The target is the ribosome assembly RNA-binding protein YhbY from Fluviispira: MARDIKQHKFSEILSSEQKAKLKGKAHHLKSTVQVGSQGFSETVVKEILLALEKHELIKVQLPGNSDAEAKNSQKDEIAQLLPKHTHVIGRIGRSLILYFEKEPSEAKITLKSL

The starting antibody Fv, with its heavy chain (HC) and light chain (LC) each numbered sequentially: VH: EVQLVESGGGLVQPKGSLKLSCAASGFTISKYIMNWVRQAPGKGLEWVARIQNRGGKIVTYYADSVKDRFTISRDDSQSMLYLQMNNLKTEDTAMYYCVRYKSSYWGQGTSVTVSS VL: DIQMTQSPASLSASVGETVTITCRASGNIYDLVAWFQQKQGKSPQLLVYNSGYLEDGVPSRFSGSGSGTQYSLKINSLQPEDFGSYYCQHFSPSSWTFGGGTKLEIK

Structure prediction before any mutation:
Amino acid sequence: MARDIKQHKFSEILSSEQKAKLKGKAHHLKSTVQVGSQGFSETVVKEILLALEKHELIKVQLPGNSDAEAKNSQKDEIAQLLPKHTHVIGRIGRSLILYFEKEPSEAKITLKSL
Amino acid sequence: EVQLVESGGGLVQPKGSLKLSCAASGFTISKYIMNWVRQAPGKGLEWVARIQNRGGKIVTYYADSVKDRFTISRDDSQSMLYLQMNNLKTEDTAMYYCVRYKSSYWGQGTSVTVSS
Amino acid sequence: DIQMTQSPASLSASVGETVTITCRASGNIYDLVAWFQQKQGKSPQLLVYNSGYLEDGVPSRFSGSGSGTQYSLKINSLQPEDFGSYYCQHFSPSSWTFGGGTKLEIK
């Protein structure tokens, strides 16, 4: 039996309203993955993957002293290293806010519940 | 539509050189981790080289088997990925694939035969 | 450097059977594993990435699992189109390493 791939109903781009609500939820988050000067090492990537799987919405603290080019490069690199349905919600200072969109039946934070 | 098209393969003598090209379309090549992967006849897949932006700079990586002989590069304005292969050996004989990470997109390959 | 030992090297199975292919890494690879299918004469196709995430369009009869140094690809209820070669692959920030491959043949 062929599976209906439409069950993956994953967003390509989140709306401004969805991002704002997720940012609100992220303000009180206690856990943060730290990215050192060596960038996204295997260990750091694994920490991010575990945090996304467990919490779905996380903060990742990036190295300081980044210009606009470096900031864009960091965003592009991490997006490729993470599951496809991981959304960059926004940036607060050195923190990048990430949301991992799961199937609604498995999710702790669903886009419908926002 | 994402497409990757390799070219530049052929027959070459040992210690010779070839430059492979990969024309990329449907995406901005500089935003992605790009790779060359090869497969010797009847053998498995072997990663060759990688190019990406990291921290706003271009960085490259090579398999030990090709280090100092092969150079990966790209031309972002023409959306081209390259592999310059020098000092070729018979064990470099393979189909060469251009691959975009997350490895969803592979070209059809270009064949390189190193033989006297 | 991480080495990937894939087993079995070849496997014969009938349509409808369930098979499991494994990869063992020489050190912890932090779930940074992909699985590929290659049909004869074709380019490889991604099935699974980051250990257990299914690529879009891949049938749900495929699944990946594992942690630490041991990872598996499971194919439930084999279909005729599933026969071919399978490769695991470790992605690291600086390199890729493929397993030796598994040739899955019809019994």
């Amino acid at each position: 039996m062929a599976r209906d791939i439409k069950q993956h109903k994953f967003s390509e781009i989140l709306s401004s309203e969805q991002k704002a609500k997720l940012k609100g939820k992220a303000h009180h988050l206690k856990s943060t993955v730290q990215v050192g000067s060596q960038g996204f090492s295997e260990t750091v990537v694994k920490e991010i993957l575990l945090a996304l799987e467990k919490h779905e919405l996380i903060k990742v603290q990036l190295p300081g002293n980044s210009d606009a080019e470096a900031k864009n490069s960091q965003k592009d690199e991490i997006a490729q290293l993470l599951p496809k349905h991981t959304h960059v919600i926004g940036r607060i200072g050195r923190s990048l806010i990430l949301y991992f969109e799961k199937e609604p039946s498995e999710a702790k934070i669903t886009l419908k519940s926002l | 539509e994402v497409q990757l098209v390799e070219s530049g393969g052929g027959l070459v003598q040992p210690k010779g050189s070839l430059k492979l090209s990969c024309a990329a379309s449907g995406f901005t090549i500089s935003k992605y981790i790009m790779n060359w992967v090869r497969q010797a006849p009847g053998k498995g897949l072997e990663w060759v080289a990688r190019i990406q932006n990291r921290g706003g700079k271009i960085v490259t990586y090579y398999a030990d088997s090709v280090k100092d002989r092969f150079t990966i590069s790209r031309d972002d304005s023409q959306s081209m990925l390259y592999l310059q292969m020098n000092n070729l050996k018979t064990e470099d004989t393979a189909m060469y694939y251009c691959v975009r990470y997350k490895s969803s997109y592979w070209g059809q390959g270009t064949s390189v035969t190193v033989s006297s | 450097d991480i080495q990937m030992t894939q087993s079995p090297a070849s496997l014969s199975a009938s349509v409808g059977e369930t098979v499991t292919i494994t990869c063992r890494a020489s050190g912890n690879i932090y779930d940074l594993v992909a699985w590929f299918q290659q049909k004869q004469g074709k380019s490889p196709q991604l099935l699974v990435y980051n250990s257990g995430y299914l690529e879009d369009g891949v049938p749900s009869r495929f699944s990946g699992s594992g942690s630490g140094t041991q990872y598996s690809l499971k194919i439930n209820s084999l279909q005729p189109e599933d026969f071919g070669s399978y490769y695991c692959q470790h992605f690291s920030p600086s390199s890729w390493t493929f397993g030796g491959g598994t040739k899955l043949e019809i019994k």

All structures and outcomes here are computed predictions, untested by experiment.

## Step 1: HC 32, LC 55

The edits are HC tyrosine 32 to aspartate and LC glutamate 55 to isoleucine. The tyrosine packs against target Gln80, and the glutamate forms a salt bridge with target Lys84.

The variant is predicted to bind less tightly than the parent sequence and is dropped. Both new residues only graze their partners. Losing the aromatic ring may matter, but its effect cannot be separated from that of the broken bridge.

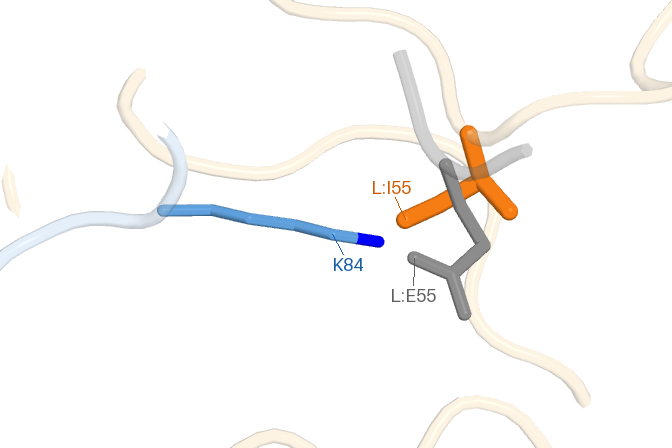
LC glutamate 55 to isoleucine near target Lys84, with the old side chain gray, the new one orange and the target blue. These views use one predicted model apiece and draw its polar contacts as dashes; the text follows the consensus of the predictions, so the two can differ.

## Step 2: LC 50, LC 56

LC asparagine 50, which brushes target Leu49 and Pro83, becomes methionine. LC aspartate 56, with no lasting contact, becomes glutamate.

These edits probably make no difference to predicted binding, so the parent sequence stays. Met50 packs against target Pro83 and Phe100, while Glu56 just reaches target Lys9. The added packing brings no evident benefit.

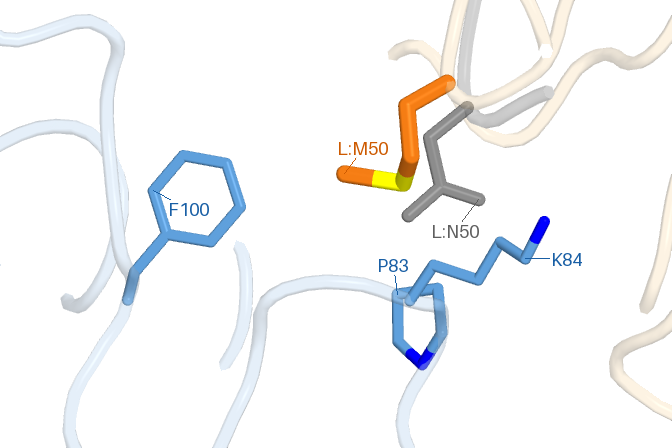
LC asparagine 50 to methionine, with target Pro83, Lys84 and Phe100.

## Step 3: LC 31, LC 53

LC aspartate 31 becomes glutamate, and LC tyrosine 53 becomes lysine. The aspartate has no stable partner, whereas the tyrosine hydrogen-bonds to target Glu53 and rests against target Phe100.

With these edits, binding is expected to go down, and neither is kept. Neither new side chain holds a contact. The likelier cause is LC 53, where a flexible lysine replaces none of the ring's interactions.

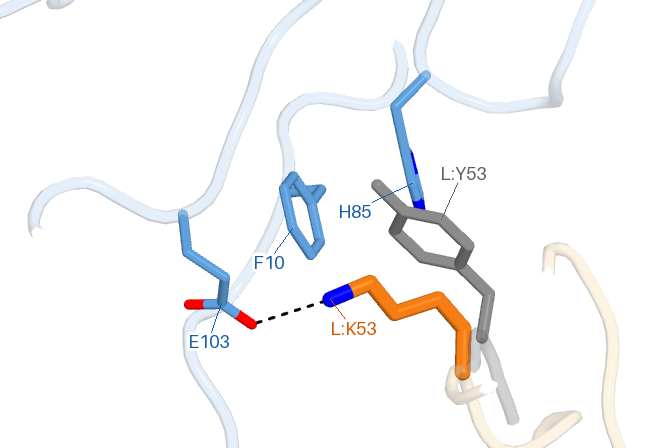
LC tyrosine 53 to lysine, with target Phe10, His85 and Glu103.

## Step 4: HC 56, HC 102

The edits are HC glycine 56 to serine and HC lysine 102 to glutamine. The glycine backbone hydrogen-bonds to target Ser73, and the lysine to the backbone of target Leu82.

Against the parent sequence, the predicted advantage goes to the variant, and both edits carry forward. Ser56 loses its bond and skims target Ala70. Gln102 keeps the Leu82 bond and adds packing against target Lys84. A neutral amide plausibly suits this spot because it bonds to backbone without placing a positive charge beside that lysine.

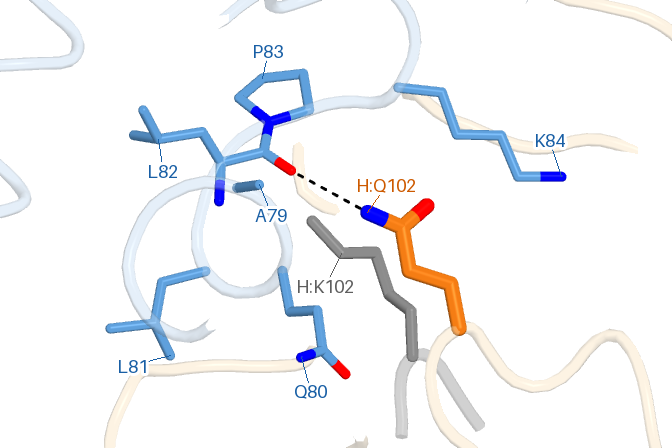
HC lysine 102 to glutamine, alongside target Ala79 through Lys84.

## Step 5: LC 30, LC 52

LC tyrosine 30, lying against target Lys46, Leu49 and Leu50, becomes leucine. LC glycine 52, faintly touching target Ile5, becomes lysine.

This variant is modelled to bind more tightly and becomes the parent sequence. Leu30 still packs against target Lys46 and Leu49, and Lys52 forms a salt bridge with target Glu106. Nearby, LC Tyr53 and Leu54 gain contacts with target Gln7. The gain may come from this loop's wider grip, with leucine sufficing for the hydrophobic patch.

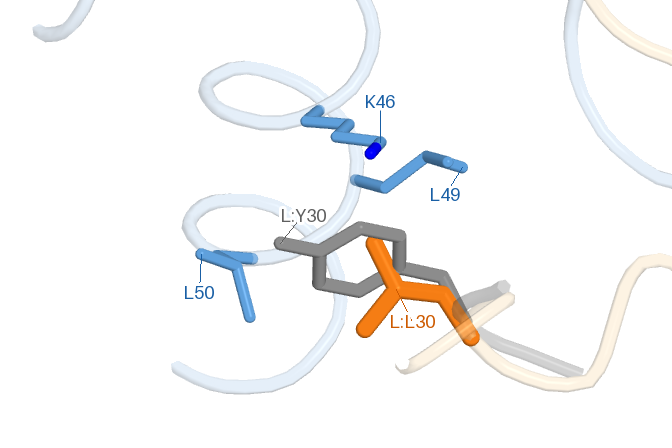
LC tyrosine 30 to leucine, with target Lys46, Leu49 and Leu50.

## Step 6: HC 31, HC 55, HC 101

On the HC, lysine 31 and glycine 55 both become tyrosine, and tyrosine 101 becomes asparagine. The backbones of the first two hydrogen-bond to target Gln80 and Ser73 respectively, and Tyr101 packs against Gln80.

The combination probably impairs predicted binding and is discarded. Tyr31 keeps its backbone bond, Tyr55 loses its own, and Asn101 trades packing for a bond to the target's Gln80 backbone. HC Gln52 also releases target Glu77. A bulky ring replacing glycine may disturb the loop's fit against the helix.

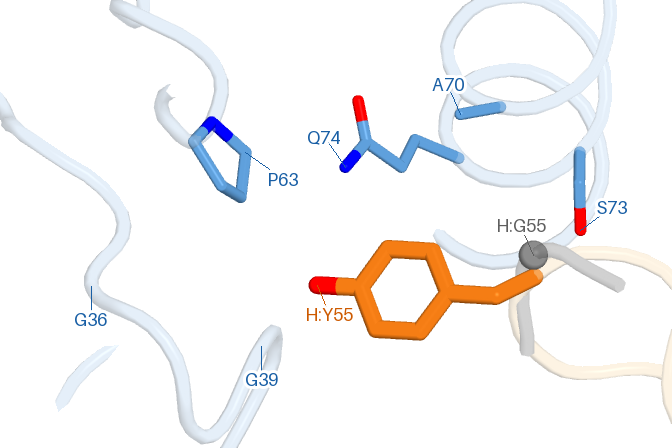
HC glycine 55 to tyrosine, near target Ala70, Ser73 and Gln74.

## Step 7: HC 32, HC 50

HC tyrosine 32 becomes lysine, and HC arginine 50 becomes leucine. In this parent sequence they only graze target Gln80 and Leu81 respectively.

If these edits are applied, computed binding goes down, so they are left behind. Lys32 remains marginal and Leu50 has no steady partner, but HC Gln52, Gly55 and Tyr101 lose contacts with target Glu77, Ser73 and Gln80. The old residues may support the loops that do the binding.

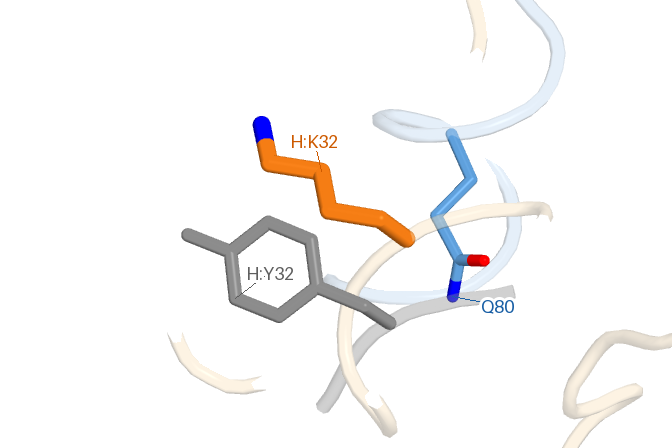
HC tyrosine 32 to lysine, beside target Gln80.

## Step 8: LC 49, LC 53

The edits are LC tyrosine 49 to aspartate and LC tyrosine 53 to arginine. The first, a framework residue, contacts target Lys84 and His85. The second packs against target Gln7, Phe10 and Glu103.

The predicted comparison is a tie, and the parent sequence stands. Asp49 packs against target Lys84 and bonds to its backbone. Arg53 lies against target Phe10 and Phe100 and bonds to the Glu101 backbone. These gains may offset losses that include the salt bridge from LC Lys52.

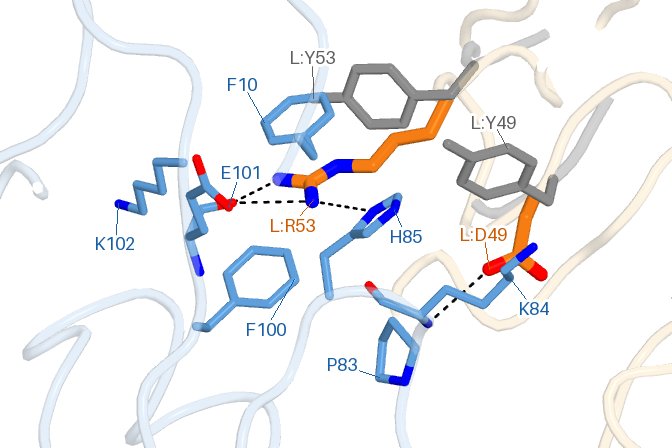
LC tyrosine 49 to aspartate and tyrosine 53 to arginine, with target Phe10, Lys84, His85 and Phe100.

## Step 9: HC 33, HC 54, LC 53

HC isoleucine 33 becomes leucine, HC arginine 54 becomes methionine, and LC tyrosine 53 again becomes arginine. Ile33 packs against target Gln80 and Leu81 and bonds to Gln80 through its backbone. Arg54 forms a salt bridge with target Glu77, and Tyr53 sits as before.

The variant is predicted to bind far less tightly and is dropped. The binder shifts: Leu33 retains only Gln80 packing, and Met54 touches target Asp76 and Glu77 without a charge to pair with them. Arg53 gains salt bridges to target Glu53 and Glu106. Since that arginine was tolerated in step 8, suspicion falls on the HC edits.

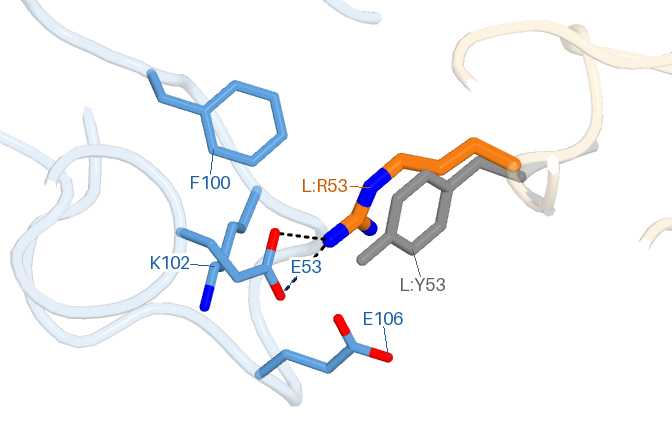
LC tyrosine 53 to arginine, with target Glu53, Phe100 and Glu106.

## Step 10: HC 33, LC 30

HC isoleucine 33, set against target Gln80 and Leu81, becomes aspartate. LC leucine 30, against target Lys46 and Leu49, becomes glutamine.

The pair probably impairs predicted binding severely and is not kept. The binder moves again. Asp33 keeps only its backbone bond to Gln80, and Gln30 packs only against Lys46. Both edits remove hydrophobic contact with a target leucine, which polar side chains seem poorly suited to replace.

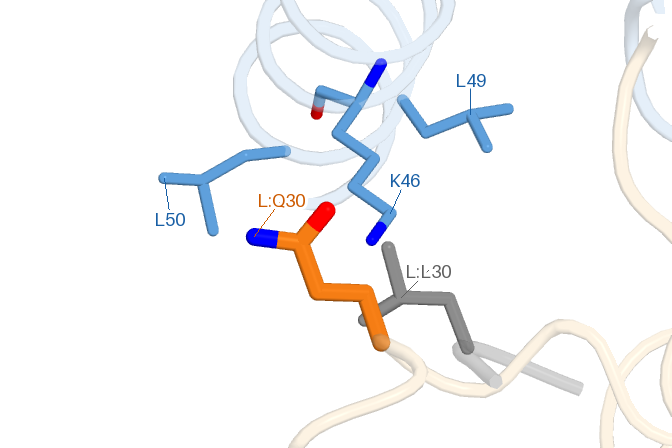
LC leucine 30 to glutamine, with target Lys46, Leu49 and Leu50.

## Step 11: HC 101, LC 93, LC 96

The edits are HC tyrosine 101 to isoleucine, LC proline 93 to alanine and LC tryptophan 96 to leucine. Tyr101 packs against target Gln80, and Pro93 against target Ser41, Glu42, Val45 and Leu81. Trp96 has no steady contact.

With these edits, binding is expected to go up, and all three enter the parent sequence. Ile101 keeps the Gln80 packing, and Leu96 stays out of contact. The backbones of LC Ala93 and Ser94 now hydrogen-bond to target Glu42, while LC Phe91 packs against target Leu81. Unlike proline, alanine has a backbone NH to donate, which may contribute, although no edit is tested alone.

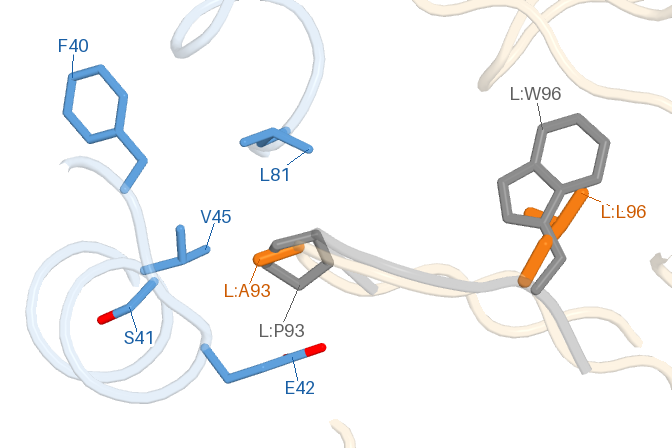
LC proline 93 to alanine and tryptophan 96 to leucine, with target Ser41, Glu42, Val45 and Leu81.

## Step 12: HC 52, HC 56, LC 51

HC glutamine 52, hydrogen-bonded to target Glu77, becomes arginine. HC serine 56, skimming target Ala70, returns to glycine. LC serine 51, without a partner, becomes alanine.

Variant and parent sequence tie in predicted binding, so nothing carries forward. Arg52 bonds to the backbone of target Phe40, the Gly56 backbone bonds to target Glu77, and Ala51 makes no lasting contact. HC Arg54 leaves its salt bridge for the backbone of target Gln38. The loop appears to exchange one polar network for a comparable one.

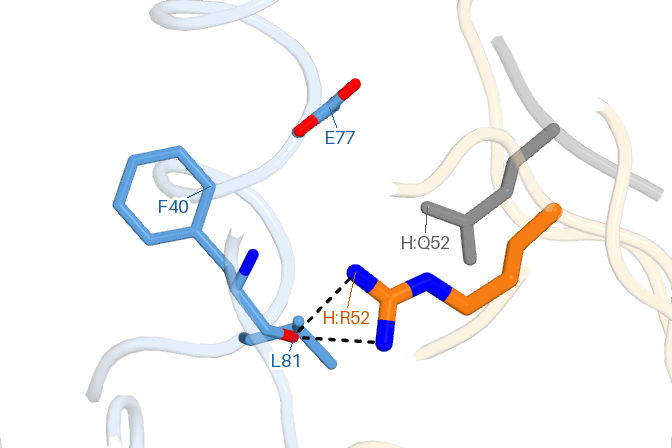
HC glutamine 52 to arginine, with target Phe40, Glu77 and Leu81.

## Step 13: HC 102, LC 30, LC 93

HC glutamine 102 becomes serine, LC leucine 30 becomes histidine, and LC alanine 93 becomes asparagine. Gln102 hydrogen-bonds to target Gln80, Leu82 and Lys84. Leu30 now packs against target Leu49 and Leu50, and Ala93 engages target Glu42.

The variant is modelled to bind much less tightly and is discarded. The binder is displaced, with Ser102 merely packing against Gln80, His30 moving to target Glu42, Thr43 and Lys46, and Asn93 losing the Glu42 bond. Serine is probably too short to replace glutamine, but three anchors change together.

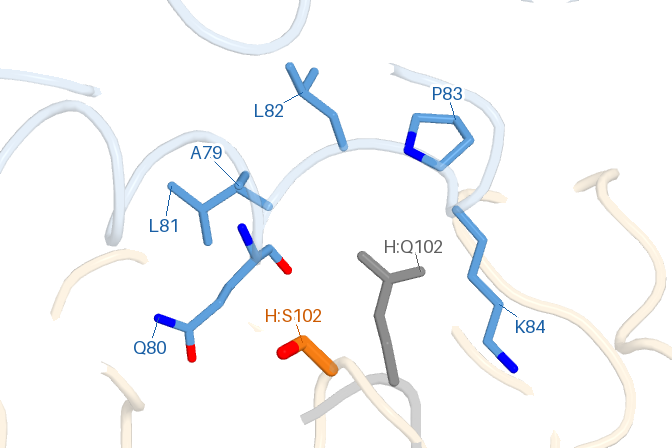
HC glutamine 102 to serine, alongside target Ala79 through Lys84.

## Step 14: HC 31, LC 93, LC 94

The edits are HC lysine 31 to arginine, LC alanine 93 to histidine and LC serine 94 to arginine. The Lys31 backbone bonds to target Gln80, and both LC residues bond to target Glu42.

These edits probably leave predicted binding unchanged, and the parent sequence stays. Arg31 keeps its bond and adds a salt bridge to target Asp76. His93 packs against target Ser41 and Glu42, while Arg94 loses contact. The new bridge may compensate for the lost Glu42 bonds.

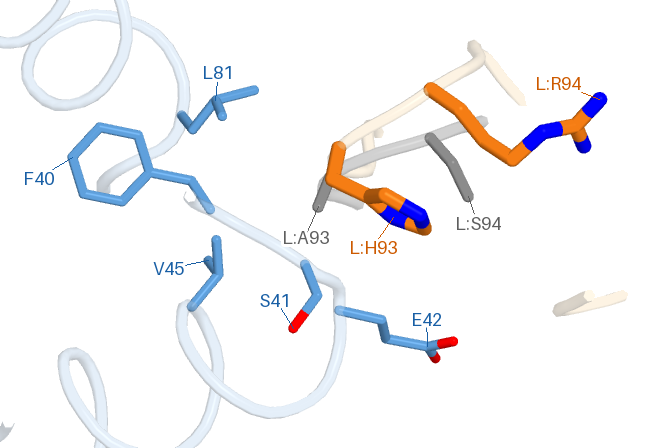
LC alanine 93 to histidine and serine 94 to arginine, near target Ser41 and Glu42.

## Step 15: HC 53, LC 55, LC 91

HC asparagine 53 becomes histidine, LC glutamate 55 becomes arginine, and LC phenylalanine 91 becomes histidine. Asn53 brushes target Ser73 and Glu77, Glu55 pairs with target Lys84, and Phe91 packs against target Leu81.

If these edits are applied, computed binding stays flat, so they are not adopted. His53 remains marginal and Arg55 loses the salt bridge. His91 keeps the Leu81 packing and adds a bond to its backbone. The Lys84 bridge therefore seems replaceable, and its loss may not explain step 1.

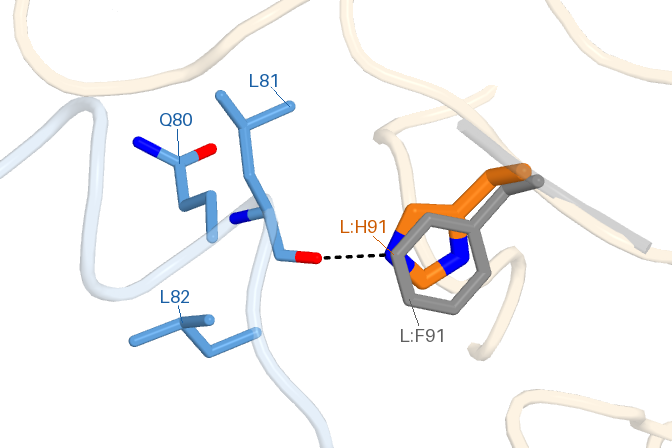
LC phenylalanine 91 to histidine, with target Gln80, Leu81 and Leu82.

## What the predictions favor

The best design combines the edits of steps 4, 5 and 11 and is predicted to bind far more tightly than the start, with a confidently modelled interface: VH: EVQLVESGGGLVQPKGSLKLSCAASGFTISKYIMNWVRQAPGKGLEWVARIQNRGSKIVTYYADSVKDRFTISRDDSQSMLYLQMNNLKTEDTAMYYCVRIQSSYWGQGTSVTVSS VL: DIQMTQSPASLSASVGETVTITCRASGNILDLVAWFQQKQGKSPQLLVYNSKYLEDGVPSRFSGSGSGTQYSLKINSLQPEDFGSYYCQHFSASSLTFGGGTKLEIK

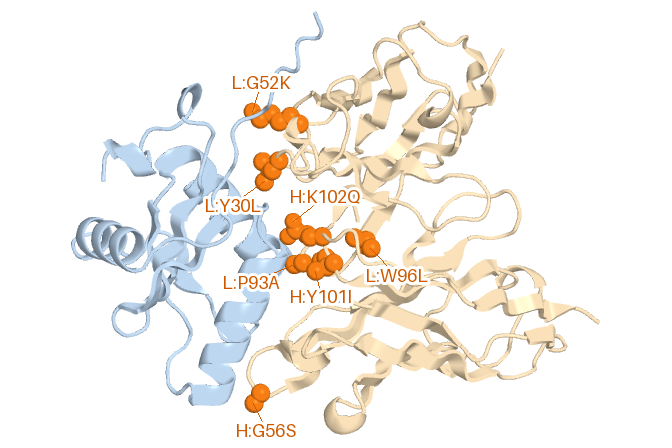
The final complex, with the target pale blue, the binder pale orange and side chains that differ from the start as orange spheres.

Because edits always come in groups, preferences at single positions are inferences. The predictions favor a firm hold on target Gln80 through Lys84, with isoleucine at HC 33, hydrophobic bulk at HC 101, a ring at LC 91 and a neutral, hydrogen-bonding glutamine at HC 102. Target Leu49 and Leu50 suit a hydrophobic residue such as leucine at LC 30.

Around this core, the models favor hydrogen-bond donors at LC 92 to 94 for target Glu42, polar side chains at HC 52 and 54 near target Glu77, and lysine at LC 52 for target Glu106. Tyrosine at LC 53 covers target Gln7 and Phe10, though arginine can be tolerated there. Individual salt bridges appear exchangeable.

The edits to avoid are those accompanying the largest predicted losses, chiefly replacing HC Ile33, putting polar residues at LC 30, and shortening HC Gln102. Charged residues at HC 32 and bulk at HC 55 also appear only in designs predicted to bind more weakly.